Engineer: The target is primosomal replication protein N from Robbsia andropogonis: MNRLQLDGTVLERGTLRYTPAGVPVLDLKLHCVSEVEEAGFSRRVEVVVPARVAGGLTDALQRLALDRSMRFAGFLAPLKQQSRTLIFHITDLQDIV

The starting antibody Fv, numbered sequentially along each chain, is: VH: EVQLVESGGGVVQPGRSLRLSCAASGFGFSRLDMHWVRQAPGKGLEWVAVITRDGSKKYYADSVKGRFTISRDNSKSTLYLQMNNLRAEDTAVYYCARKQLINSDYDPYYRVALDYWGQGTLVTVSS VL: QSVLTQPPSVSAAPGQKVTISCSGSSSNIGSKGVSWYQQLPGTAPKLLIYDDDDRPSGIPDRFSGSKSGTSATLGITGLQTGDEADYYCGTAYGSSYSAVFGGGTKLTVL

In silico complex, binder last:
Amino acid sequence: MNRLQLDGTVLERGTLRYTPAGVPVLDLKLHCVSEVEEAGFSRRVEVVVPARVAGGLTDALQRLALDRSMRFAGFLAPLKQQSRTLIFHITDLQDIV
Amino acid sequence: EVQLVESGGGVVQPGRSLRLSCAASGFGFSRLDMHWVRQAPGKGLEWVAVITRDGSKKYYADSVKGRFTISRDNSKSTLYLQMNNLRAEDTAVYYCARKQLINSDYDPYYRVALDYWGQGTLVTVSS
Amino acid sequence: QSVLTQPPSVSAAPGQKVTISCSGSSSNIGSKGVSWYQQLPGTAPKLLIYDDDDRPSGIPDRFSGSKSGTSATLGITGLQTGDEADYYCGTAYGSSYSAVFGGGTKLTVL
């Protein structure tokens, strides 16, 4: 199983681009702040996650306010074949109240 | 699409004041510390000031302490530098710069890297 | 004057390798991440290296950084005429929110 869920905001967006097949692609950086417990200790974790969205969801993420908190769901994949850089591919997003 | 655009530079006499602005766009301005850096003509970079993302902490280079005030308005995505009692040695191009937000399980205070810079605004202080 | 010391100039021919040094102390380079900036003539500085040896997206791997003790080094291989610029090292300083830059190094490509 390769499924990831992160709560956060969009920190920055790249330019909308298209694959040769005409599929829209948007590159993003997500800002995720959480308080987690690890080995009995509580800590605050702040991360910047490189992310990507393709297809119909690109329109929603293009319009999303940069300060709006969302729940992002998707999977991890390398940036390109044999890359050590991992990209979070967003496949779904939900509002957080 | 990250952009920083400085404005408010000009020619002023010693002892006068100027206020610089830096309009930010394309990123979550309220989530990043912001800096001012200046460069006198033909000289190197000189760090001037920093303001934390929530505006709670401000630090200044000794050369400007007591004369300059950094501030920000997160609702307008704008950084400011109020420069009072200007001197000839304050003549420089003034850049606003964004601190890189880094993944941190560690103390972020050990790192300052400025990943985006504006094109600068020239301040000339001459009698 | 400068807490971080750089040579004022270096030069090399196209295709060659050059290194630029940045000397500091245990309170800056020895304990804090080093950044490197390129300033092309008439332009704003651009981040090349952060955290001693990491490259931002879009910076080619012929730019490299390293640190040993209280000294940091920027390496540039395969020199191109477009690399002719001023190069600055930087670290956190004092409160660790504050920053300091080296005096800069002018790179001339023959």

Analyst: Every structure and binding effect described here is a computational prediction, not a measurement.

Engineer: With H: and L: marking the antibody's heavy and light chains, and target residues unprefixed, would H:Gly28Gln bind any differently from the starting reference?

Analyst: No, predicted binding is essentially unchanged, so the reference stays. In CDR-H1, the glycine makes a backbone hydrogen bond with Leu11. Glutamine keeps it, hydrogen-bonds to Thr9 and the backbones of Val10 and Leu66, and rests against Leu11 and Leu66. The contacts don't explain why this brings no gain.

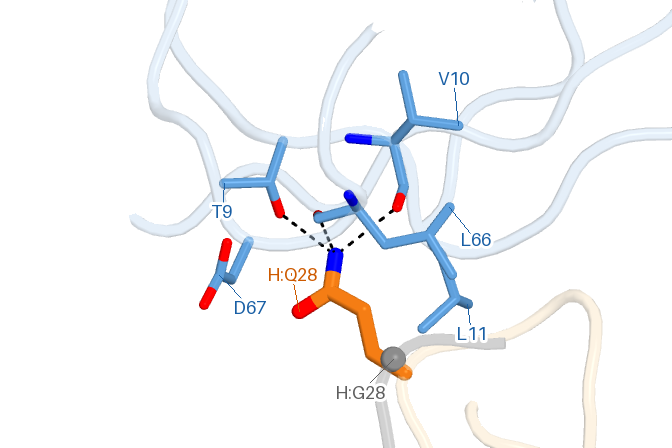
H:Gly28Gln near Thr9, Val10, Leu11 and Leu66, with the old side chain gray, the new one orange and target residues blue. These views use one predicted model apiece and draw its polar contacts as dashes; the text follows the consensus of the predictions, so the two can differ.

Engineer: If we swap in H:Arg53Phe + H:Tyr116Lys, does the hold on the target change?

Analyst: Yes, it is predicted to weaken. H:Arg53 in CDR-H2 forms a salt bridge with Glu46, despite the like charge of Arg44 nearby, while H:Tyr116 in CDR-H3 only grazes Glu12. The candidate cannot be placed reliably. Losing the bridge is a plausible cause, but neither mutation is tested alone.

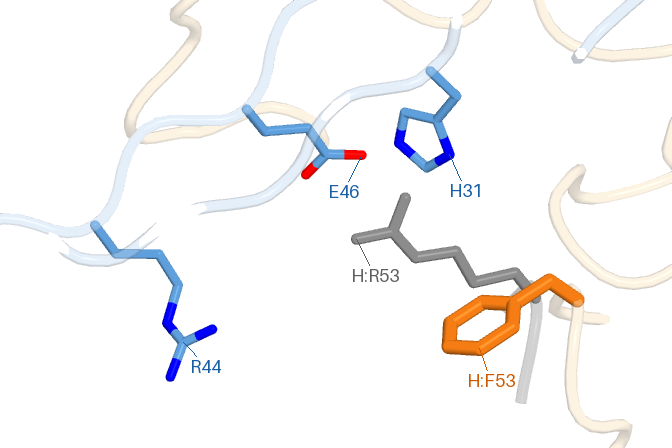
H:Arg53Phe beside His31, Arg44 and Glu46.

Engineer: Tell me plainly whether H:Gly28Gln + H:Leu101Phe helps or harms.

Analyst: It helps predicted binding greatly and becomes the reference. The glutamine makes the same contacts as before. In CDR-H3, leucine lay against His31 and Val48, whereas phenylalanine lies along the strand of Glu46, Val47 and Val48, and H:Asn103 now also meets Val48. Since glutamine alone made little difference, I infer that the ring's broad nonpolar face matters, by itself or together with the glutamine.

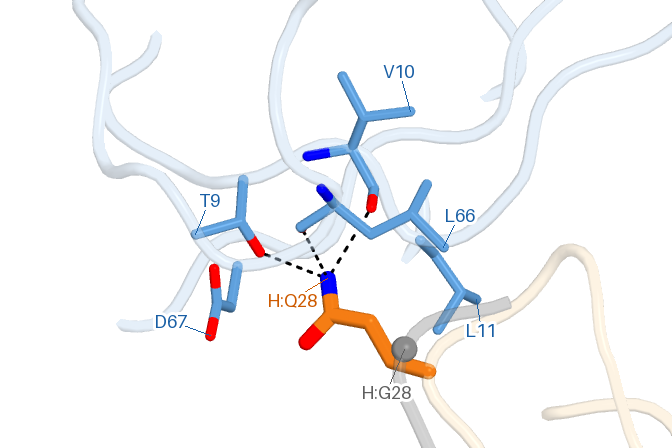
H:Gly28Gln among Thr9, Val10, Leu11, Leu66 and Asp67.

Engineer: How does H:Asp105Leu alter the interaction?

Analyst: It leaves the modelled interaction about the same and is not kept. This CDR-H3 aspartate pairs with Arg43, which leucine hardly reaches. A salt bridge appears between L:Asp53 and Arg84, so either that compensates or the original bridge contributes little.

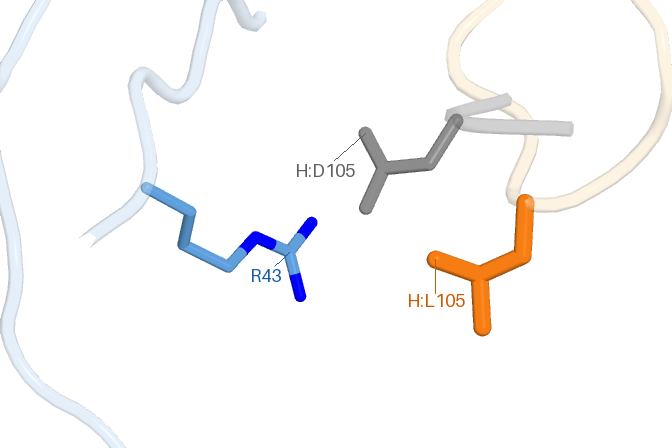
H:Asp105Leu next to Arg43.

Engineer: Would H:Phe101Thr bind any differently from the reference?

Analyst: Yes, more weakly in the prediction. Threonine touches Leu11 and Val48 but gives up the ring's contact with Glu46 and Val47. A small, partly polar side chain probably covers too little of that strand.

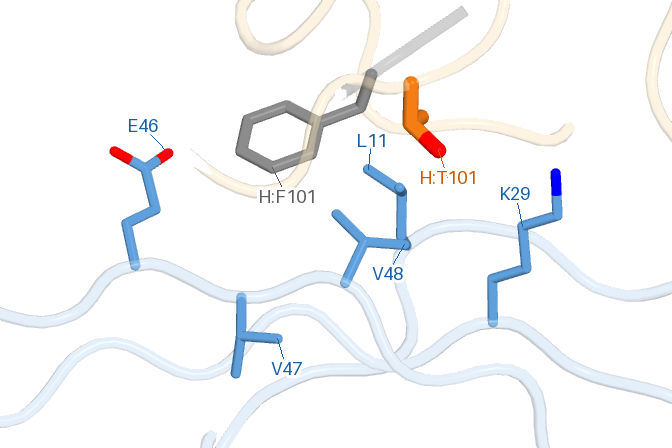
H:Phe101Thr with Leu11, Lys29, Glu46, Val47 and Val48.

Engineer: With H:Asp105Tyr swapped in, does the binder hold on any differently?

Analyst: Not really; the computed hold is much as before, and aspartate stays. Tyrosine lies against Arg43 in place of the salt bridge. With leucine also tolerated, this position seems not to need a negative charge.

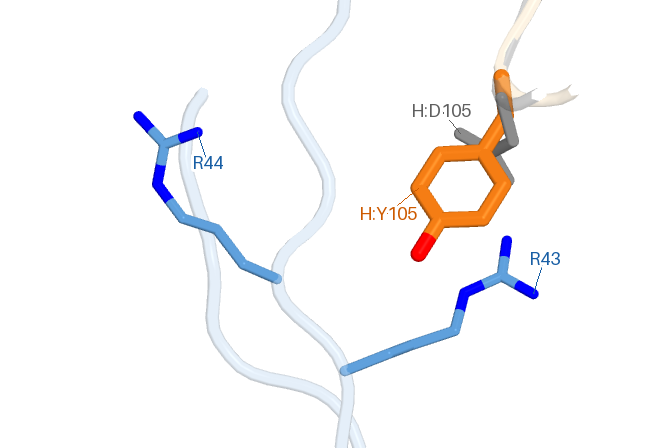
H:Asp105Tyr near Arg43 and Arg44.

Engineer: Does H:Asn103Lys help or harm?

Analyst: It harms predicted binding. In CDR-H3, the asparagine nestles against Val47 and Val48 and hydrogen-bonds to the Val48 backbone. Lysine trades all that for a salt bridge with Glu46, already the partner of H:Arg53. The close fit to the strand appears to be worth more than another charge pair.

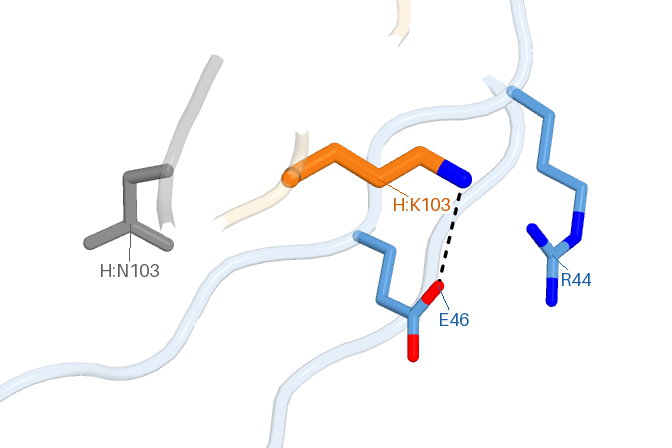
H:Asn103Lys near Arg44 and Glu46, with the old binder laid onto the new pose.

Engineer: State how H:Arg31Leu alters the interaction.

Analyst: The predicted interaction is enhanced, making this the new reference. Both side chains at this CDR-H1 position sit against Leu11 and His31. Leucine may suit that patch because it offers nonpolar contact without a charge to bury. L:Asp54 also gains a salt bridge with Arg84, which could contribute.

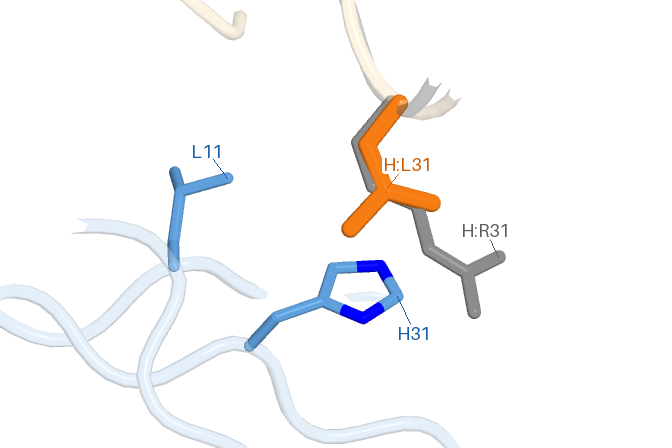
H:Arg31Leu against Leu11 and His31.

Engineer: Would H:Phe27Met + H:Phe101Tyr change how the binder binds?

Analyst: Yes, it is expected to bind more weakly. H:Phe27 in CDR-H1 rests on Glu12, while methionine only brushes Leu11, Glu12 and Leu66. Tyrosine adds a hydrogen bond to Glu46 and still meets Glu46 and Val48, but loses Val47. Either loss of packing could be responsible.

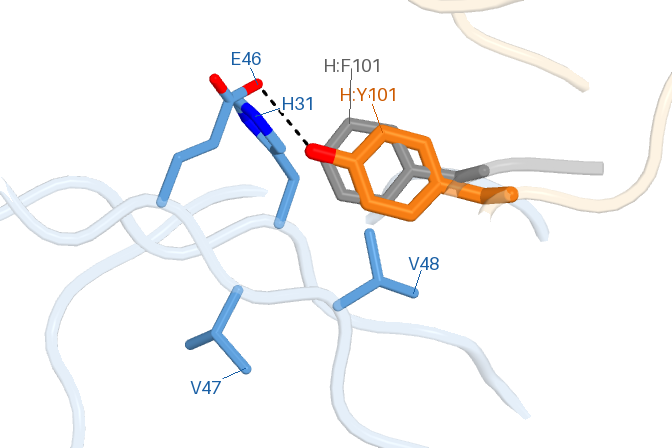
H:Phe101Tyr with His31, Glu46, Val47 and Val48.

Engineer: If we swap in H:Leu32Val + H:Asp105Met + L:Asp53Trp + L:Asp54Lys, is the hold any different?

Analyst: Yes, the model has it losing hold. Valine drops the faint contact with Leu11 in CDR-H1, and methionine gives up the bridge to Arg43. In CDR-L2, both aspartates paired with Arg84; tryptophan only skims it, and lysine finds no lasting partner. Given the tolerance at H:105, I suspect the loss of negative charge facing Arg84, though nothing isolates it.

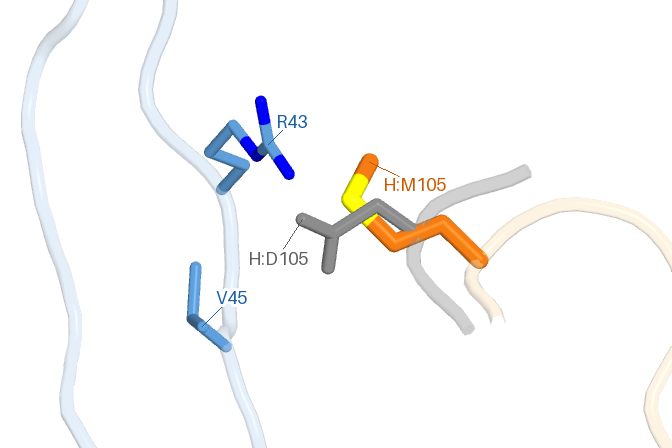
H:Asp105Met near Arg43 and Val45.

Engineer: Tell me whether H:Gly26Ser + H:Arg98Lys + H:Asn103Gln + L:Asp54Glu helps or harms.

Analyst: It harms predicted binding badly. In CDR-H1, serine replaces glycine's light contacts with a backbone hydrogen bond to Arg13. Lysine in CDR-H3 keeps arginine's bridge to Glu12, and glutamine keeps asparagine's contacts. Glutamate leaves Arg84 to hydrogen-bond with Thr85, and H:Asp115 ends up near the like-charged Glu12. Those last changes may hurt, but the contacts hardly explain so large a drop.

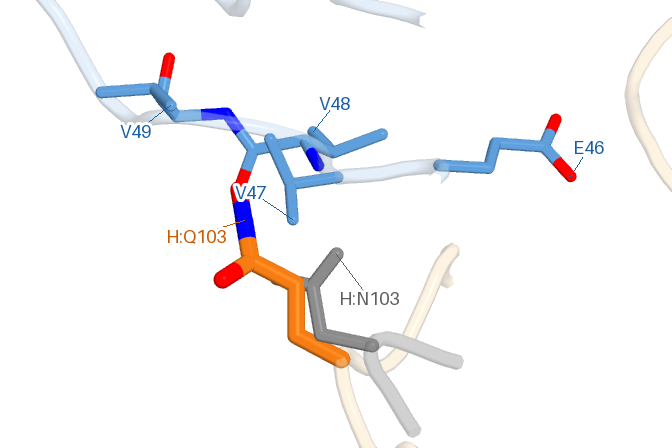
H:Asn103Gln along Glu46, Val47, Val48 and Val49.

Engineer: What does H:Leu32Trp do to the interaction?

Analyst: The computed interaction is greatly diminished. Tryptophan presses on Leu11, which leucine scarcely reached, but the binder shifts on the target and L:Asp54 loses its bridge to Arg84. The large ring probably cannot fit without displacing the rest of the interface.

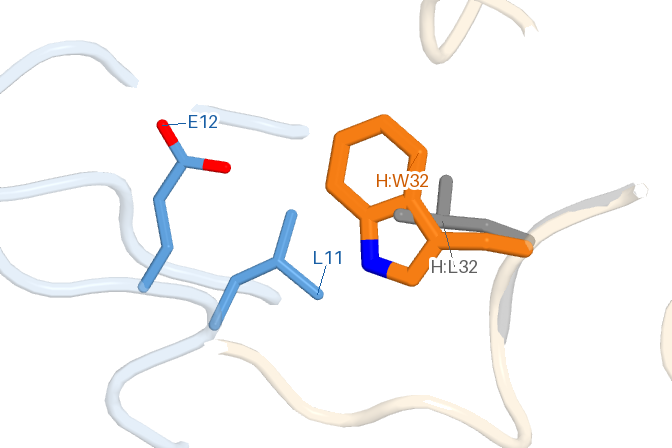
H:Leu32Trp beside Leu11 and Glu12.

Engineer: Would H:Leu31Glu + H:Arg53Tyr + H:Asp105Gly + H:Asp115Phe bind any differently?

Analyst: Yes, far more weakly by prediction, with no dependable pose. The mutations put a charge where leucine met Leu11 and His31, remove the side chains that bridged to Glu46 and Arg43, and add a ring at a CDR-H3 position that had no stable contact. Blame cannot be divided, although this is again a candidate lacking H:Arg53.

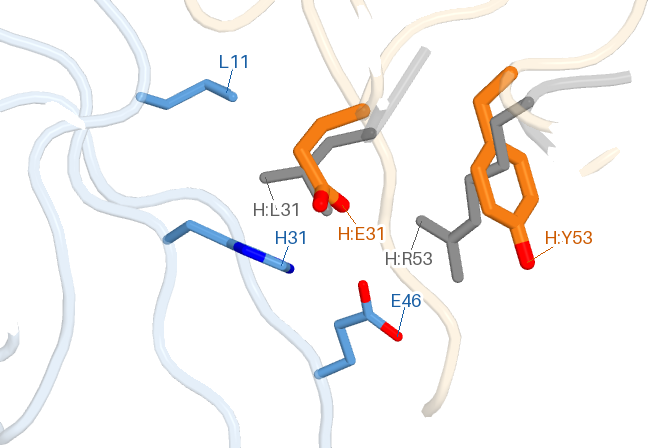
H:Leu31Glu and H:Arg53Tyr with Leu11, His31 and Glu46.

Engineer: If we swap in H:Gly26Ser + H:Phe27Trp + H:Leu31Arg + H:Phe101Trp, does the hold change?

Analyst: Yes, predicted hold falls sharply, and there is no trustworthy pose from which to read contacts. Serine replaces the lightly touching glycine, arginine returns to the Leu11 patch, and tryptophans replace the rings on Glu12 and the Val47 strand. Crowding is possible but unproven.

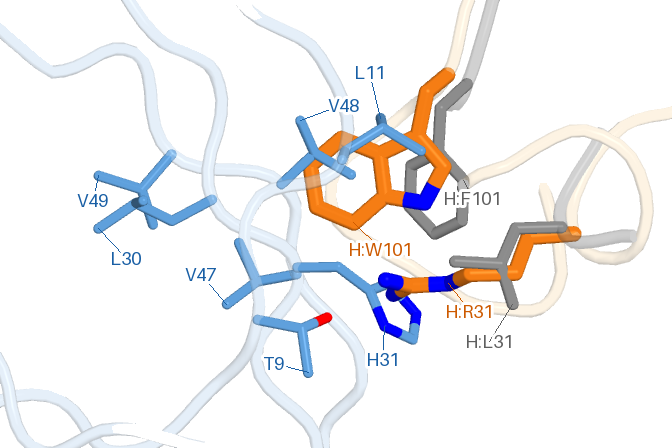
H:Phe101Trp and H:Leu31Arg near Leu11, His31, Val47 and Val48, with the variant laid onto the earlier design's pose.

Engineer: Plainly, does L:Asp52Asn help or harm?

Analyst: Neither, really, in the prediction, so the reference stands. Neither residue makes lasting contact with the target. Unlike its CDR-L2 neighbours, this aspartate has no pairing with Arg84 to lose.

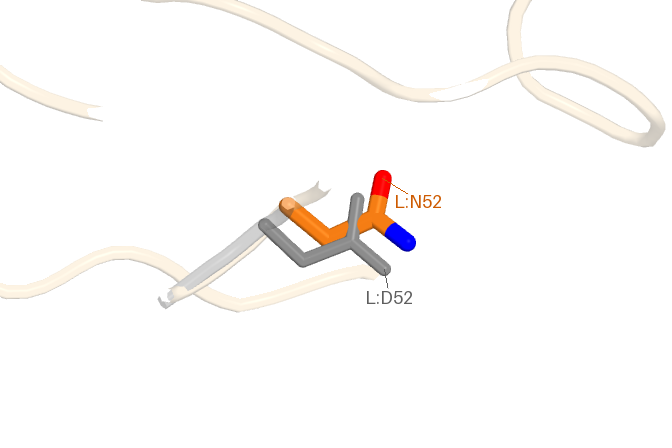
L:Asp52Asn, with no target residue close enough to be drawn.

Engineer: State how H:Gly26Tyr + L:Asp54Trp + L:Pro56Asp + L:Ser98Gly alters the interaction.

Analyst: The modelled interaction is enhanced, and all of these pass into the reference. Tyrosine, like glycine, only brushes Glu12, Arg13 and Leu66. Tryptophan exchanges the salt bridge for packing against Arg84, while L:Asp53 keeps its own bridge and adds a backbone hydrogen bond to that arginine. L:56 in CDR-L2 and L:98 in CDR-L3 make no steady contact before or after. Aromatic rings pair well with arginine, so the Arg84 site is a plausible source of the gain, but no single mutation can be credited.

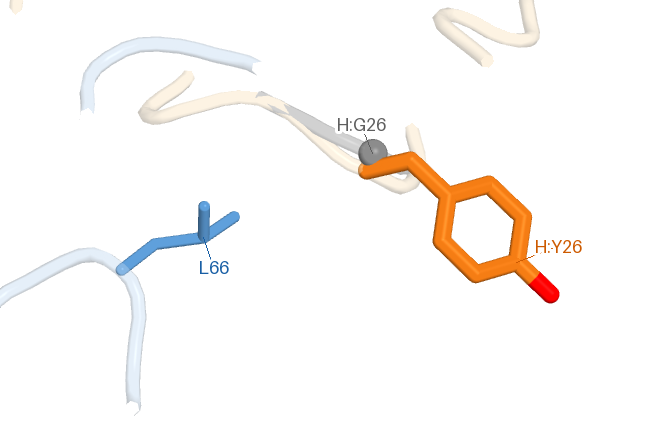
H:Gly26Tyr near Leu66.

Engineer: Would H:Gln28Gly + H:Phe101Leu bind any differently from this reference?

Analyst: Yes, predicted binding is far weaker. Glycine retains only the backbone bond to Leu11, leucine meets only Val48, and L:Asp53 loses its bonds to Arg84. Restoring the starting residues suggests that the pair still underpins the interface after the later changes.

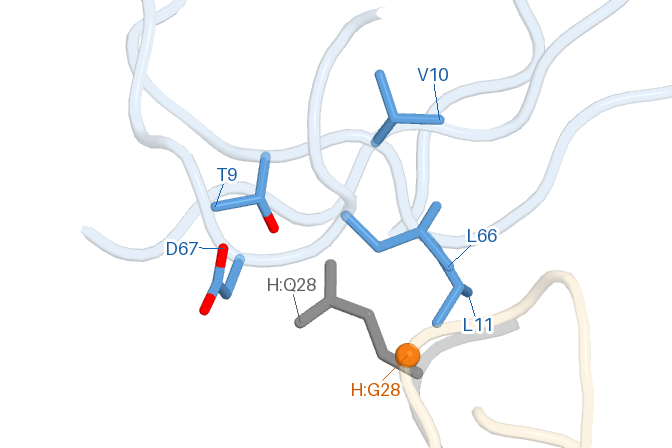
H:Gln28Gly with Thr9, Val10, Leu11, Leu66 and Asp67.

Engineer: Which design comes out best overall?

Analyst: The one carrying H:Gly26Tyr + H:Gly28Gln + H:Arg31Leu + H:Leu101Phe + L:Asp54Trp + L:Pro56Asp + L:Ser98Gly. It is predicted to bind far better than the start, with a confidently modelled interface: VH: EVQLVESGGGVVQPGRSLRLSCAASYFQFSLLDMHWVRQAPGKGLEWVAVITRDGSKKYYADSVKGRFTISRDNSKSTLYLQMNNLRAEDTAVYYCARKQFINSDYDPYYRVALDYWGQGTLVTVSS VL: QSVLTQPPSVSAAPGQKVTISCSGSSSNIGSKGVSWYQQLPGTAPKLLIYDDDWRDSGIPDRFSGSKSGTSATLGITGLQTGDEADYYCGTAYGSSYGAVFGGGTKLTVL

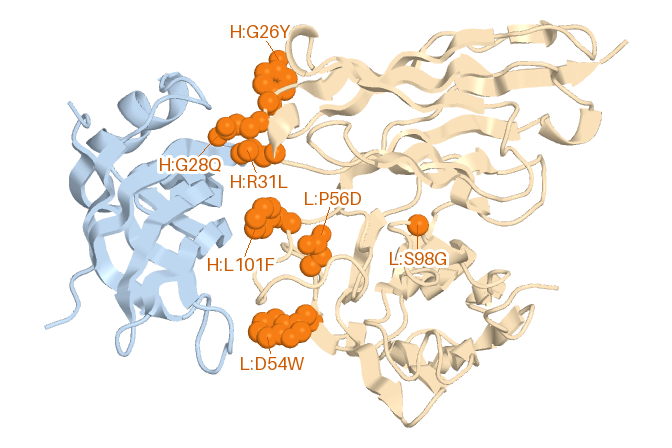
The whole final complex, target pale blue and binder pale orange, with side chains that differ from the start as orange spheres.

Engineer: What does this target want from a binder?

Analyst: The predictions favor close coverage of the strand from Glu46 to Val48, with phenylalanine at H:101 and a compact hydrogen-bonding asparagine at H:103. Around Leu11 they favor nonpolar leucine at H:31 and, in company with H:Phe101, a glutamine at H:28 that reaches the target's backbone.

The best design also keeps H:Phe27 on Glu12, bridges H:Arg53 to Glu46 and H:Arg98 to Glu12, and meets Arg84 with an acid at L:53 and an aromatic ring at L:54. These preferences are less certain, because those positions only change in combination. H:105 and L:52 tolerate the single mutations tried.

The predictions argue against threonine at H:101, lysine at H:103 and tryptophan's bulk at H:32. They also caution against removing H:Arg53 or both acids facing Arg84, and against adding a contact at the expense of the existing fit.